Nanobody substitutions against an alphaproteobacterial lumazine-binding protein

Target, a lumazine-binding protein from Alphaproteobacteria: MTTSEHIAALTALVETYVMAMTRGDRPALERIFFGKASEVGHYEGELLWNSRDAFIAMCEDAADAETDPFWAISSVSVQGDIAMLHVENDWAGMRFDDFLTVLLHEGSWRIVSKVYRIR

Starting nanobody (VHH): EVQLVESGGGLVQPGRSLTLSCAASGFISPLSIPGWYRQAPGKQRELVAAIVFGKTKYIDSVRGRFTISRDNAKNSIYLQMNSLRPEDTALYYCAREKIDYDRGTSEIYWGQGTQVTVSS

Folding the sequences together gives this model.
């Protein structure tokens, strides 16, 4: 797969990620995050360290069927079957910077970790 | 330990307004859900309004009349109650629901309550 094809697939992953996170779409989030993935950051000044399933449960509680969330990819670094993404996005009325680490596994890019900050 | 103290209750005529305040002391998790509950005599305590991840939620009977708000600098939440009706008469409680998403459990911290009485 060429670098261009990887960039397209990673862009699609980010779109899925932002939309699934906003809609509380558990099936989609389970598909794009590894089961052992973590979500870590300072949420309004407090360290939060969530398992994938805790993160998904939080998204379900915050689910929003109507908002069209802002998102943009600020940088992508691809090296073979690994990548790092800096994604800016709106969630729950706040602007986030997300650093996503991802791995190509069985033909699909999947998120290994999310580290974030709130602007 | 979190302590929640409500104020602003009282006796008012139908159609009037009141503002309830709730000040919190101690540490409050940013994932805690602030809310107002009420309990009328002989009835179960019921949720009235909450702020869930920045979104305000209301029971139908108060929607459009009550407004919940938050002031993080004062560690306080408020309930603006407009167009009060006799059926709004209740003991009003401030609450913070702390959710442990990993365990799938929650704990609610309650204030002492402030009485709102709406009558002629």
């Amino acid at each position: 797969m060429t670098t261009s094809e990887h960039i397209a697939a990673l862009t699609a992953l980010v779109e899925t990620y932002v939309m699934a996170m906003t809609r509380g779409d558990r099936p989609a989030l389970e598909r794009i995050f590894f089961g052992k993935a973590s979500e870590v950051g300072h949420y309004e000044g407090e360290l939060l360290w969530n398992s994938r399933d805790a993160f998904i449960a939080m998204c379900e509680d915050a689910a929003d069927a109507e908002t069209d969330p802002f998102w943009a990819i600020s940088s992508v670094s691809v090296q073979g079957d690994i990548a790092m993404l800096h994604v800016e996005n709106d969630w729950a009325g706040m602007r986030f910077d997300d650093f996503l680490t991802v791995l190509l596994h069985e033909g699909s890019w999947r998120i290994v970790s999310k580290v974030y900050r709130i602007r | 330990e979190v302590q929640l103290v409500e104020s602003g209750g009282g006796l008012v005529q139908p159609g009037r307004s009141l503002t309830l305040s709730c000040a919190a002391s101690g540490f409050i998790s940013p994932l805690s859900i602030p809310g107002w509950y009420r309990q009328a005599p002989g009835k179960q305590r019921e949720l009235v309004a909450a702020i869930v991840f920045g979104k305000t939620k209301y029971i139908d009977s108060v929607r459009g009349r009550f407004t919940i708000s938050r002031d993080n600098a004062k560690n306080s939440i408020y309930l603006q109650m407009n167009s009060l009706r006799p059926e709004d008469t209740a003991l009003y409680y401030c609450a913070r629901e702390k959710i442990d998403y990993d365990r799938g459990t929650s704990e609610i911290y309650w204030g002492q309550g402030t009485q709102v009485t709406v009558s002629s």

The site centres on a target helix carrying A54, A57, M58, D61 and A62. Around it lie strand residues Y43, E46, L48 to S51, W91 and M94, and loop residues E44, A63, A92 and G93, making a mostly nonpolar patch dotted with acids.

The starting binder rests CDR1 near target Y43 and E46, CDR2 near W91 and D64, and CDR3 along the helix and S51. Numbering is sequential along each chain, with no antibody scheme, and all substitutions are in the binder. Both structures and binding outcomes are computational estimates, and none has been measured.

1. Y to I at position 101 and D to P at position 102, both in CDR3. Predicted call: far worse than the start. Y101 lies across target A54, A57, M58 and D61 and hydrogen bonds to D61, while D102 hydrogen bonds to target S51. Neither new side chain can form such bonds, and the design has no reliable bound model.

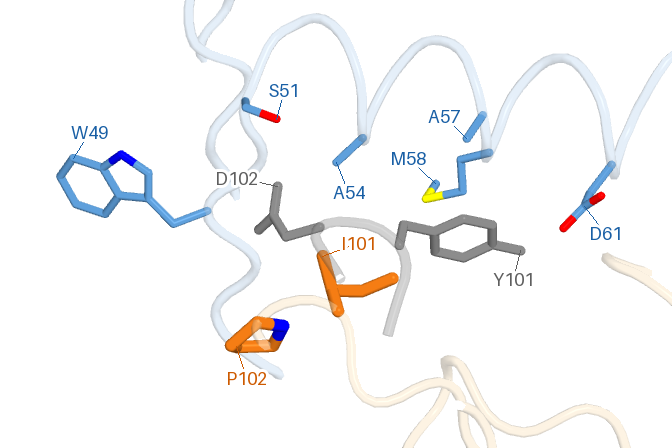
Y to I at 101 and D to P at 102, overlaid on the earlier pose, with old side chains gray, new ones orange and target residues, including S51, M58 and D61, blue. Throughout, dashed lines are the polar contacts of just the one model drawn; some don't hold up in repeat predictions, and the text doesn't count them.

2. Once I to N at position 99 and Y to M at position 101 are made, the binder is expected to grip far more loosely than the start, still the current lead. I99 in CDR3 only grazes target D61, so the likelier cost is trading tyrosine's ring and hydroxyl for a flexible chain. No dependable pose emerges to check this.

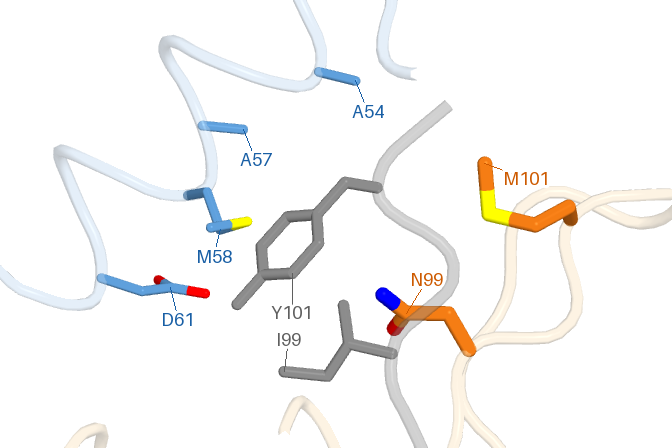
I to N at 99 and Y to M at 101, overlaid on the earlier pose by target A54, A57, M58 and D61.

3. I to K at position 99 leaves the predicted hold tighter than the current lead's. Where isoleucine hardly reaches target D61, lysine forms a salt bridge, giving that acid a positive partner. This design becomes the current lead.

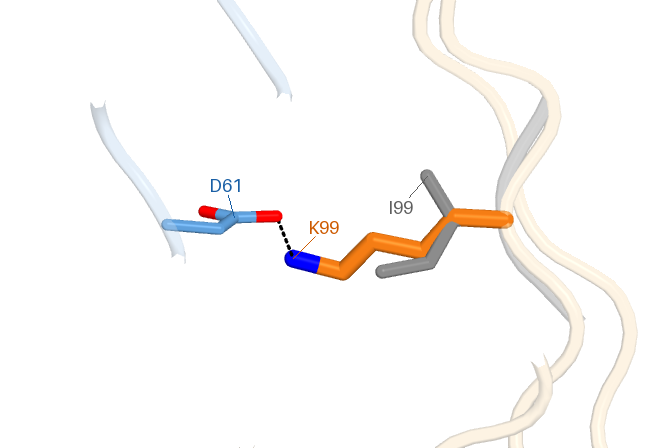
I to K at 99 beside target D61.

4. V to P at position 52 and Y to L at position 101. Computed call: far worse. V52 in CDR2 normally sits against target D61. Proline may distort that loop, and leucine lacks tyrosine's flat face and hydroxyl. The design cannot be placed with confidence, and either change could be responsible.

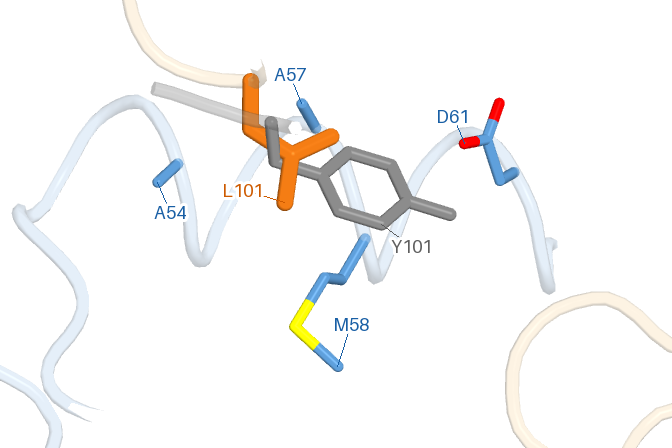
Y to L at 101 by target A54, A57, M58 and D61.

5. With K to G at position 99 and D to T at position 102, the modelled grip is far looser. Glycine cannot bridge to target D61, and threonine removes the carboxylate that bonds to target S51. Both losses may matter, though the new pose is too uncertain to read.

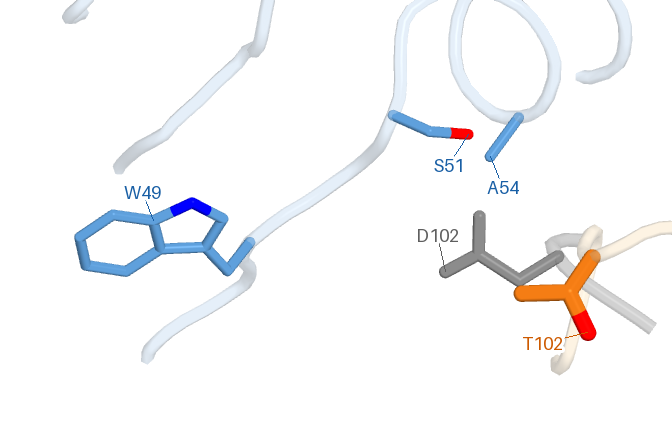
D to T at 102 near target W49, S51 and A54.

6. P to A at position 30 and D to E at position 102 leave the predicted hold tighter. In CDR1, proline rests on target E44 and E46, whereas alanine, whose amide NH is free, makes a backbone hydrogen bond to E46. The longer E102 keeps the bond to target S51, adds one to its backbone and touches target A54. Either could supply the gain, and both carry forward.

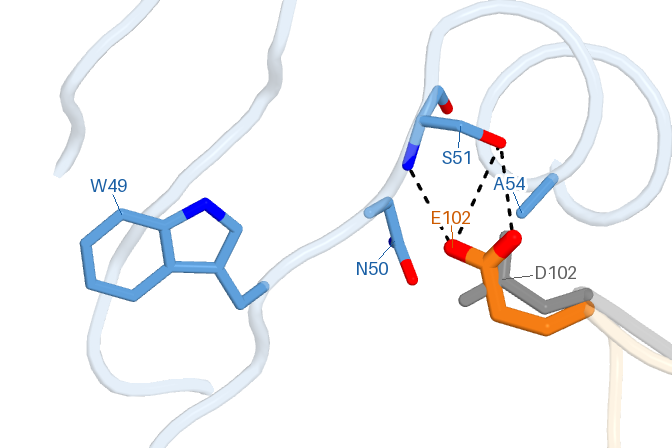
D to E at 102 near target W49, N50, S51 and A54.

7. K to I at position 99 and E to D at position 102. Predicted call: worse. These reversions give up the salt bridge to target D61 and the reach to target A54 and the S51 backbone. Design 3 already favors lysine, so this says little about E102 alone.

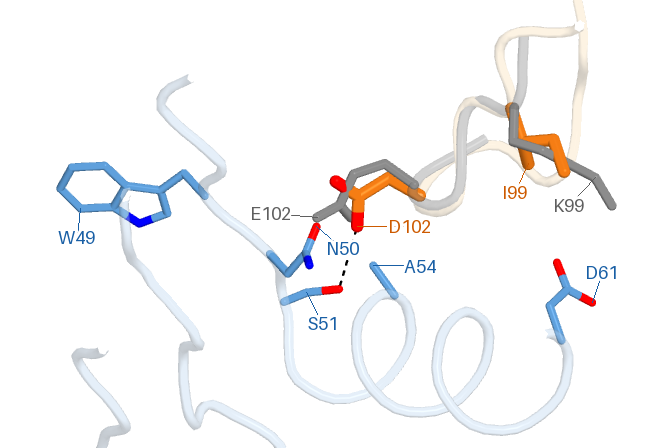
K to I at 99 and E to D at 102 with target S51, A54 and D61.

8. Once A to T at position 30 and E to Y at position 102 are made, the binder is expected to grip far more loosely. T30 hydrogen bonds to target E44 in place of E46. Y102 merely leans on target S51, without glutamate's hydrogen bonds, suggesting that bulk is a poor replacement for a carboxylate here, though T30 may share the blame.

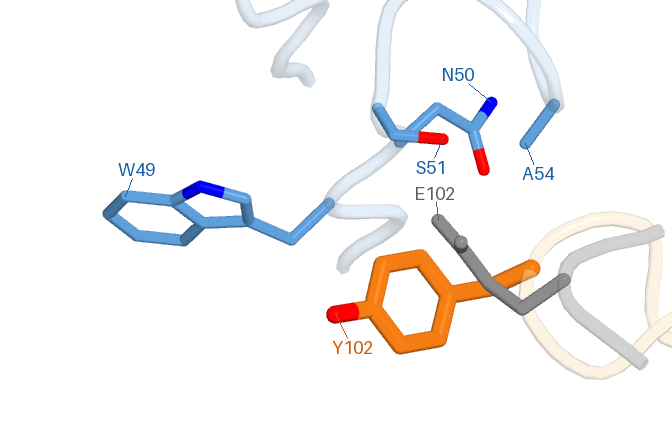
E to Y at 102 near target W49, N50, S51 and A54.

9. K to I at position 55 leaves the computed hold tighter. In the current lead this CDR2 lysine only brushes target A63 and D64, while isoleucine settles on target A62 and A92, whose methyl groups suit a nonpolar neighbor. The loop appears to reseat: V52 gains target A62, G54 makes a backbone-to-backbone hydrogen bond with target A92, and K57 bonds to the backbone of target D61, a residue F53 now leaves. I55 carries forward.

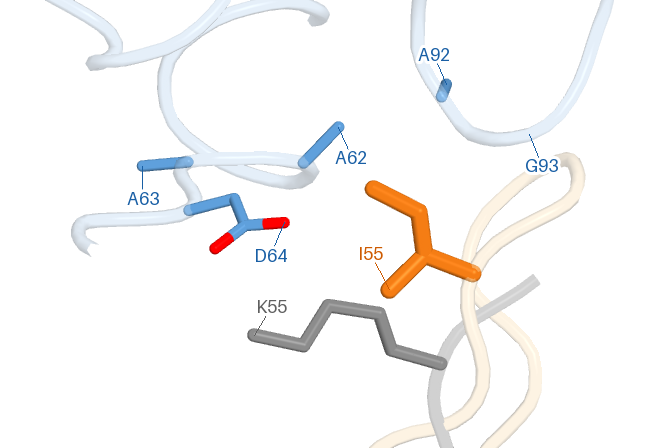
K to I at 55 among target A62, A63, D64 and A92.

10. I to R at position 33 and V to W at position 52. Modelled call: worse. R33 in CDR1 turns a glancing contact with target D61 into a salt bridge, but W52 keeps only D61 where valine also touches A62. Binder A30 loses packing on target Y43 and E44 and its bond to E46. The added bulk may shift the binder enough to outweigh the new charge pair.

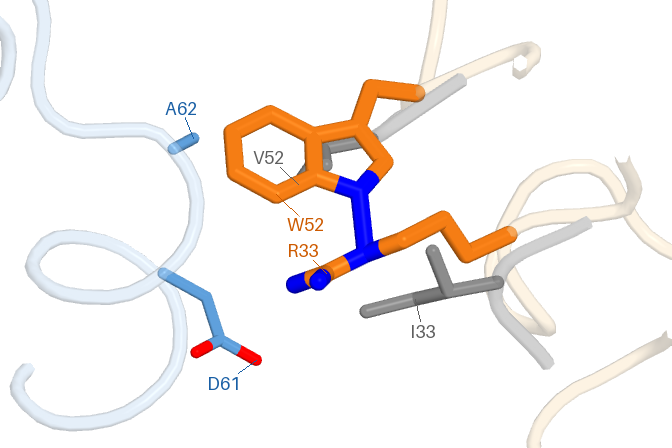
I to R at 33 and V to W at 52 by target D61 and A62.

11. With G to V at position 54 and E to N at position 102, the predicted grip is looser. V54 touches target G93 but lacks the backbone bond to A92, and both F53 and I55 lose target A62. N102 still bonds to target S51 and adds the W49 backbone. That points toward the branched valine disturbing CDR2, although the lost charge at 102 could also count.

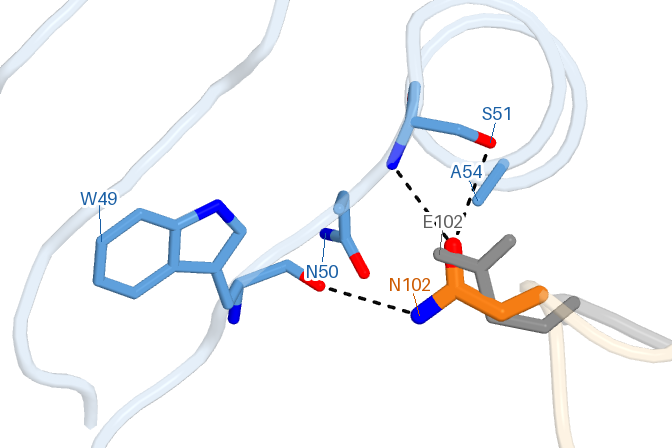
E to N at 102 near target W49, N50, S51 and A54.

12. F to Y at position 53 leaves the modelled hold looser. The ring stays against target Y43, M58 and W91 but loses A62. Binder G54 also loses its bond to target A92, and A30 its packing on target Y43 and E44. The only addition is a hydroxyl, which probably fits poorly in this largely nonpolar pocket.

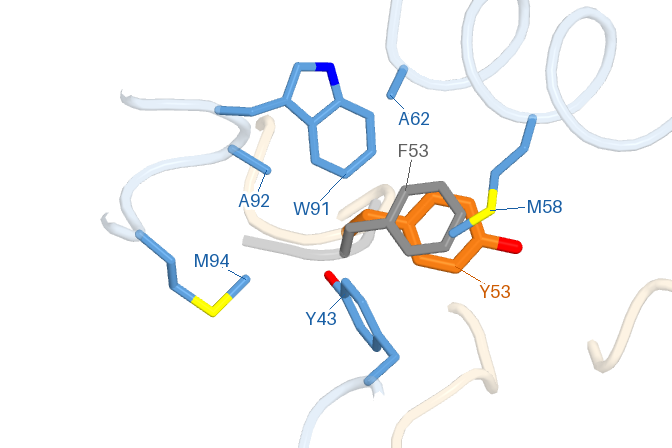
F to Y at 53 among target Y43, M58, A62 and W91.

13. I to E at position 55 and K to I at position 57. Predicted call: far worse. Neither new residue keeps a stable contact, so the packing on target A62 and A92 goes, along with lysine's bonds to the target backbone at D61 and A63. Binder V52 and G54 lose contacts too. An acid likely suits the alanines poorly, and an isoleucine side chain cannot donate to carbonyls.

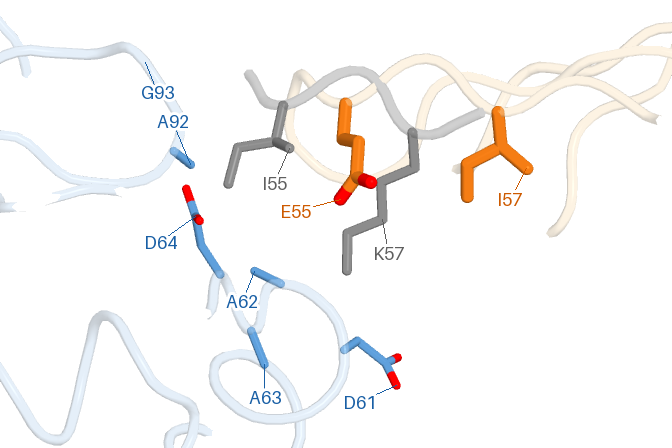
I to E at 55 and K to I at 57 near target D61, A62, A63 and A92.

14. Once L to I at position 31 and Y to F at position 101 are made, the binder is expected to grip more loosely. Either residue at 31 touches target L48. F101 covers the same helix residues as tyrosine but cannot hydrogen bond to target D61, and F53 slips off target A62. The missing hydroxyl is a plausible cause, though it is not tested alone.

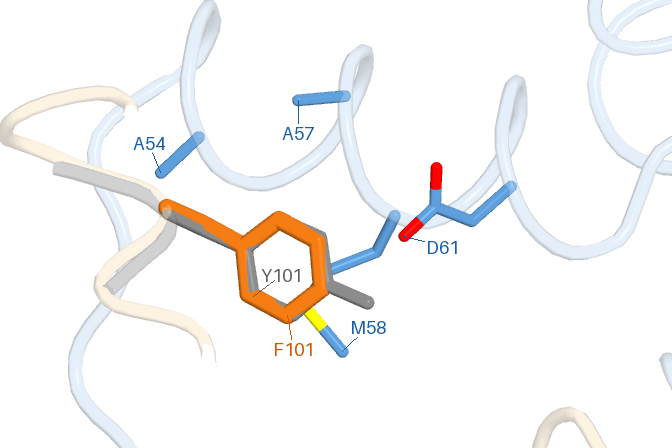
Y to F at 101 by target A54, A57, M58 and D61.

15. G to I at position 54 and K to Y at position 57 leave the computed hold far looser. I54 touches target A92 and G93 without glycine's backbone bond, Y57 has no lasting contact to replace lysine's bonds, and I55 loses target A62. As with valine, branching close to the backbone at 54 may hinder pairing with A92.

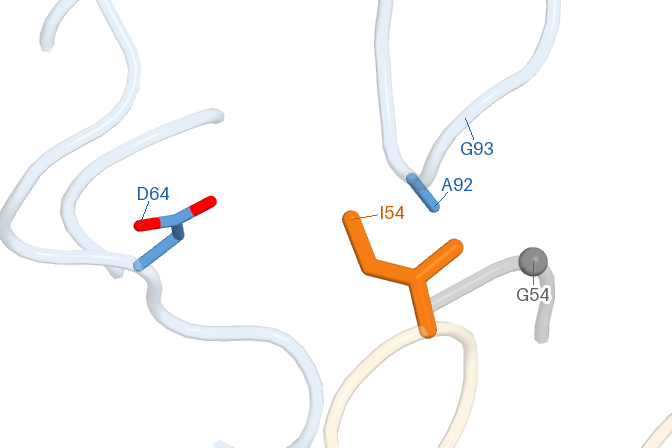
G to I at 54 near target D64, A92 and G93.

16. I to K at position 55 and E to D at position 102. Modelled call: far worse. K55 forms a salt bridge with target D64 but abandons A62 and A92, and binder G54 loses its backbone bond. The shorter D102 keeps only its bond to the target S51 side chain. The salt bridge apparently cannot repay these losses.

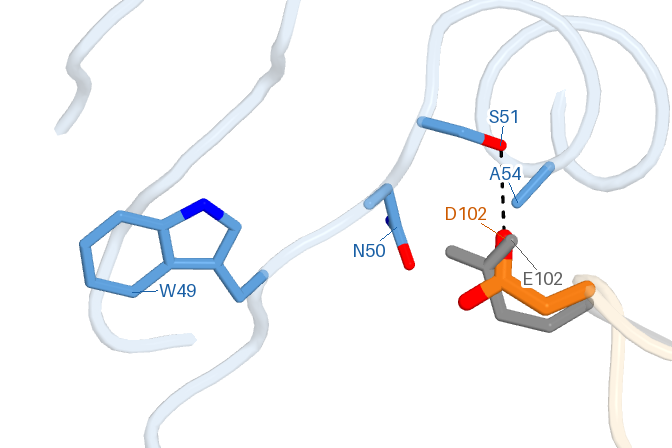
E to D at 102 near target W49, N50, S51 and A54.

17. With S to G at position 29 and G to R at position 54, the predicted grip is tighter. Position 29 in CDR1 only skims target E46, before and after. R54 keeps the backbone bond to target A92 while lying along G93 and M94. F53 gains target A92 and M94, and L31 gains target Y43, though A30 leaves target E44. Both substitutions carry forward, with neither isolated as the cause.

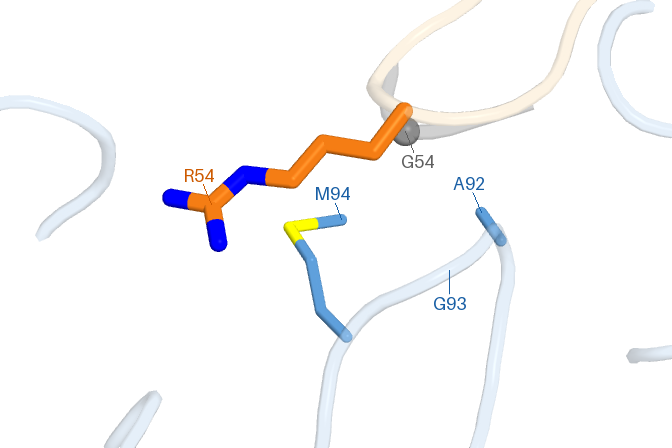
G to R at 54 by target A92, G93 and M94.

18. F to Y at position 53 and Y to V at position 101 leave the expected hold far looser. No trustworthy pose results. Tyrosine at 53 is already unfavorable alone, and valine is probably too small to cover the target helix, besides having no hydroxyl for target D61.

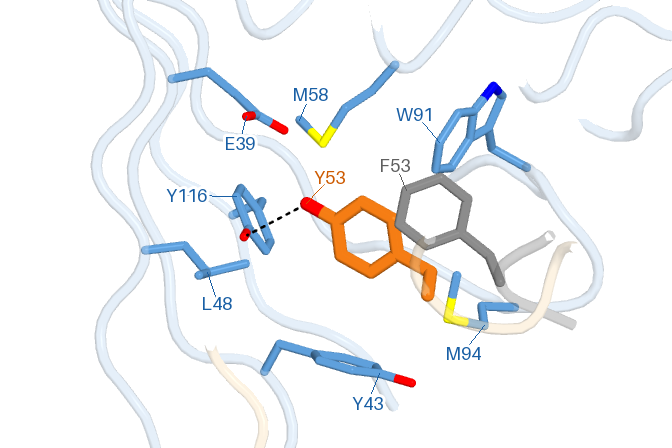
F to Y at 53 among target Y43, M58, W91 and M94.

19. R to A at position 54. Predicted call: about the same, so the current lead keeps R54. Alanine retains the backbone bond to target A92 and touches G93 but loses M94, while K57 stops resting on target A62. Arginine's charge and length therefore seem dispensable. The gain in design 17 may come from replacing the flexible G54, or from G29, and the contacts do not settle which.

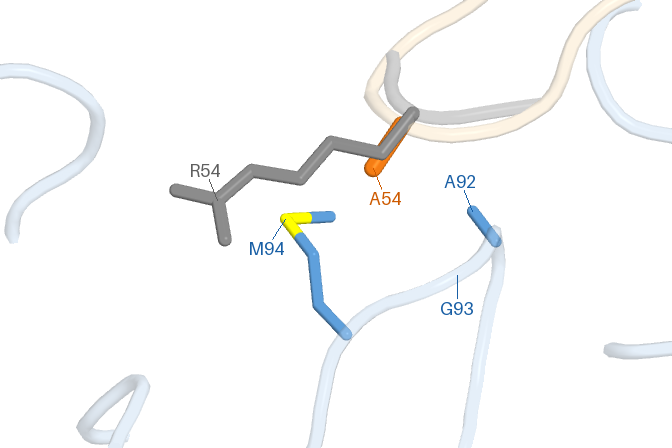
R to A at 54 by target A92, G93 and M94.

The best overall is design 17, which has a confidently modelled interface and is predicted to bind far better than the start. It carries G29, A30, R54, I55, K99 and E102.

Final sequence: EVQLVESGGGLVQPGRSLTLSCAASGFIGALSIPGWYRQAPGKQRELVAAIVFRITKYIDSVRGRFTISRDNAKNSIYLQMNSLRPEDTALYYCAREKKDYERGTSEIYWGQGTQVTVSS

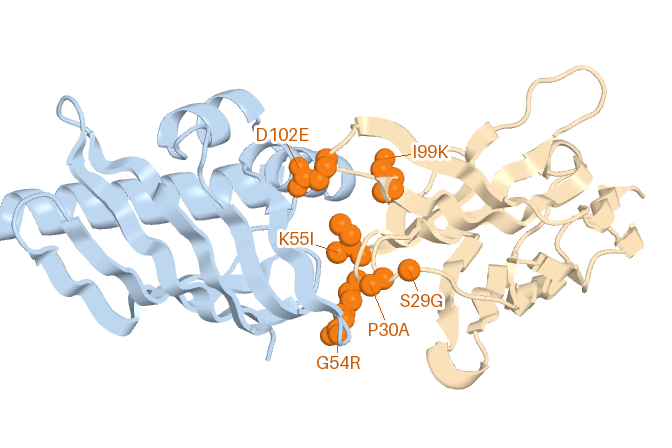
The final complex, with the target pale blue, the binder pale orange and side chains that differ from the start as orange spheres.

For this target, the predictions favor an aromatic core: phenylalanine at binder position 53, among target Y43, M58, W91 and M94, and tyrosine at 101, covering the helix and bonding to target D61. CDR3 does best with lysine at 99 to pair with that same acid, and probably glutamate at 102 to reach target S51.

In CDR2, they favor compact valine at 52, nonpolar isoleucine at 55 against target A62 and A92, and lysine at 57 donating to the target backbone. Position 54 should preserve the backbone bond to target A92, which arginine and alanine do about equally well. In CDR1, the favored design bonds the backbone of A30 to target E46 and rests L31 on target Y43 and L48.

The predictions argue against a hydroxyl at 53 or a charge at 55. On the less direct evidence of paired substitutions, they also disfavor replacing Y101 or K57, valine or isoleucine at 54, and proline or tryptophan at 52. A new salt bridge is not expected to help when it comes at the cost of neighboring packing and backbone hydrogen bonds.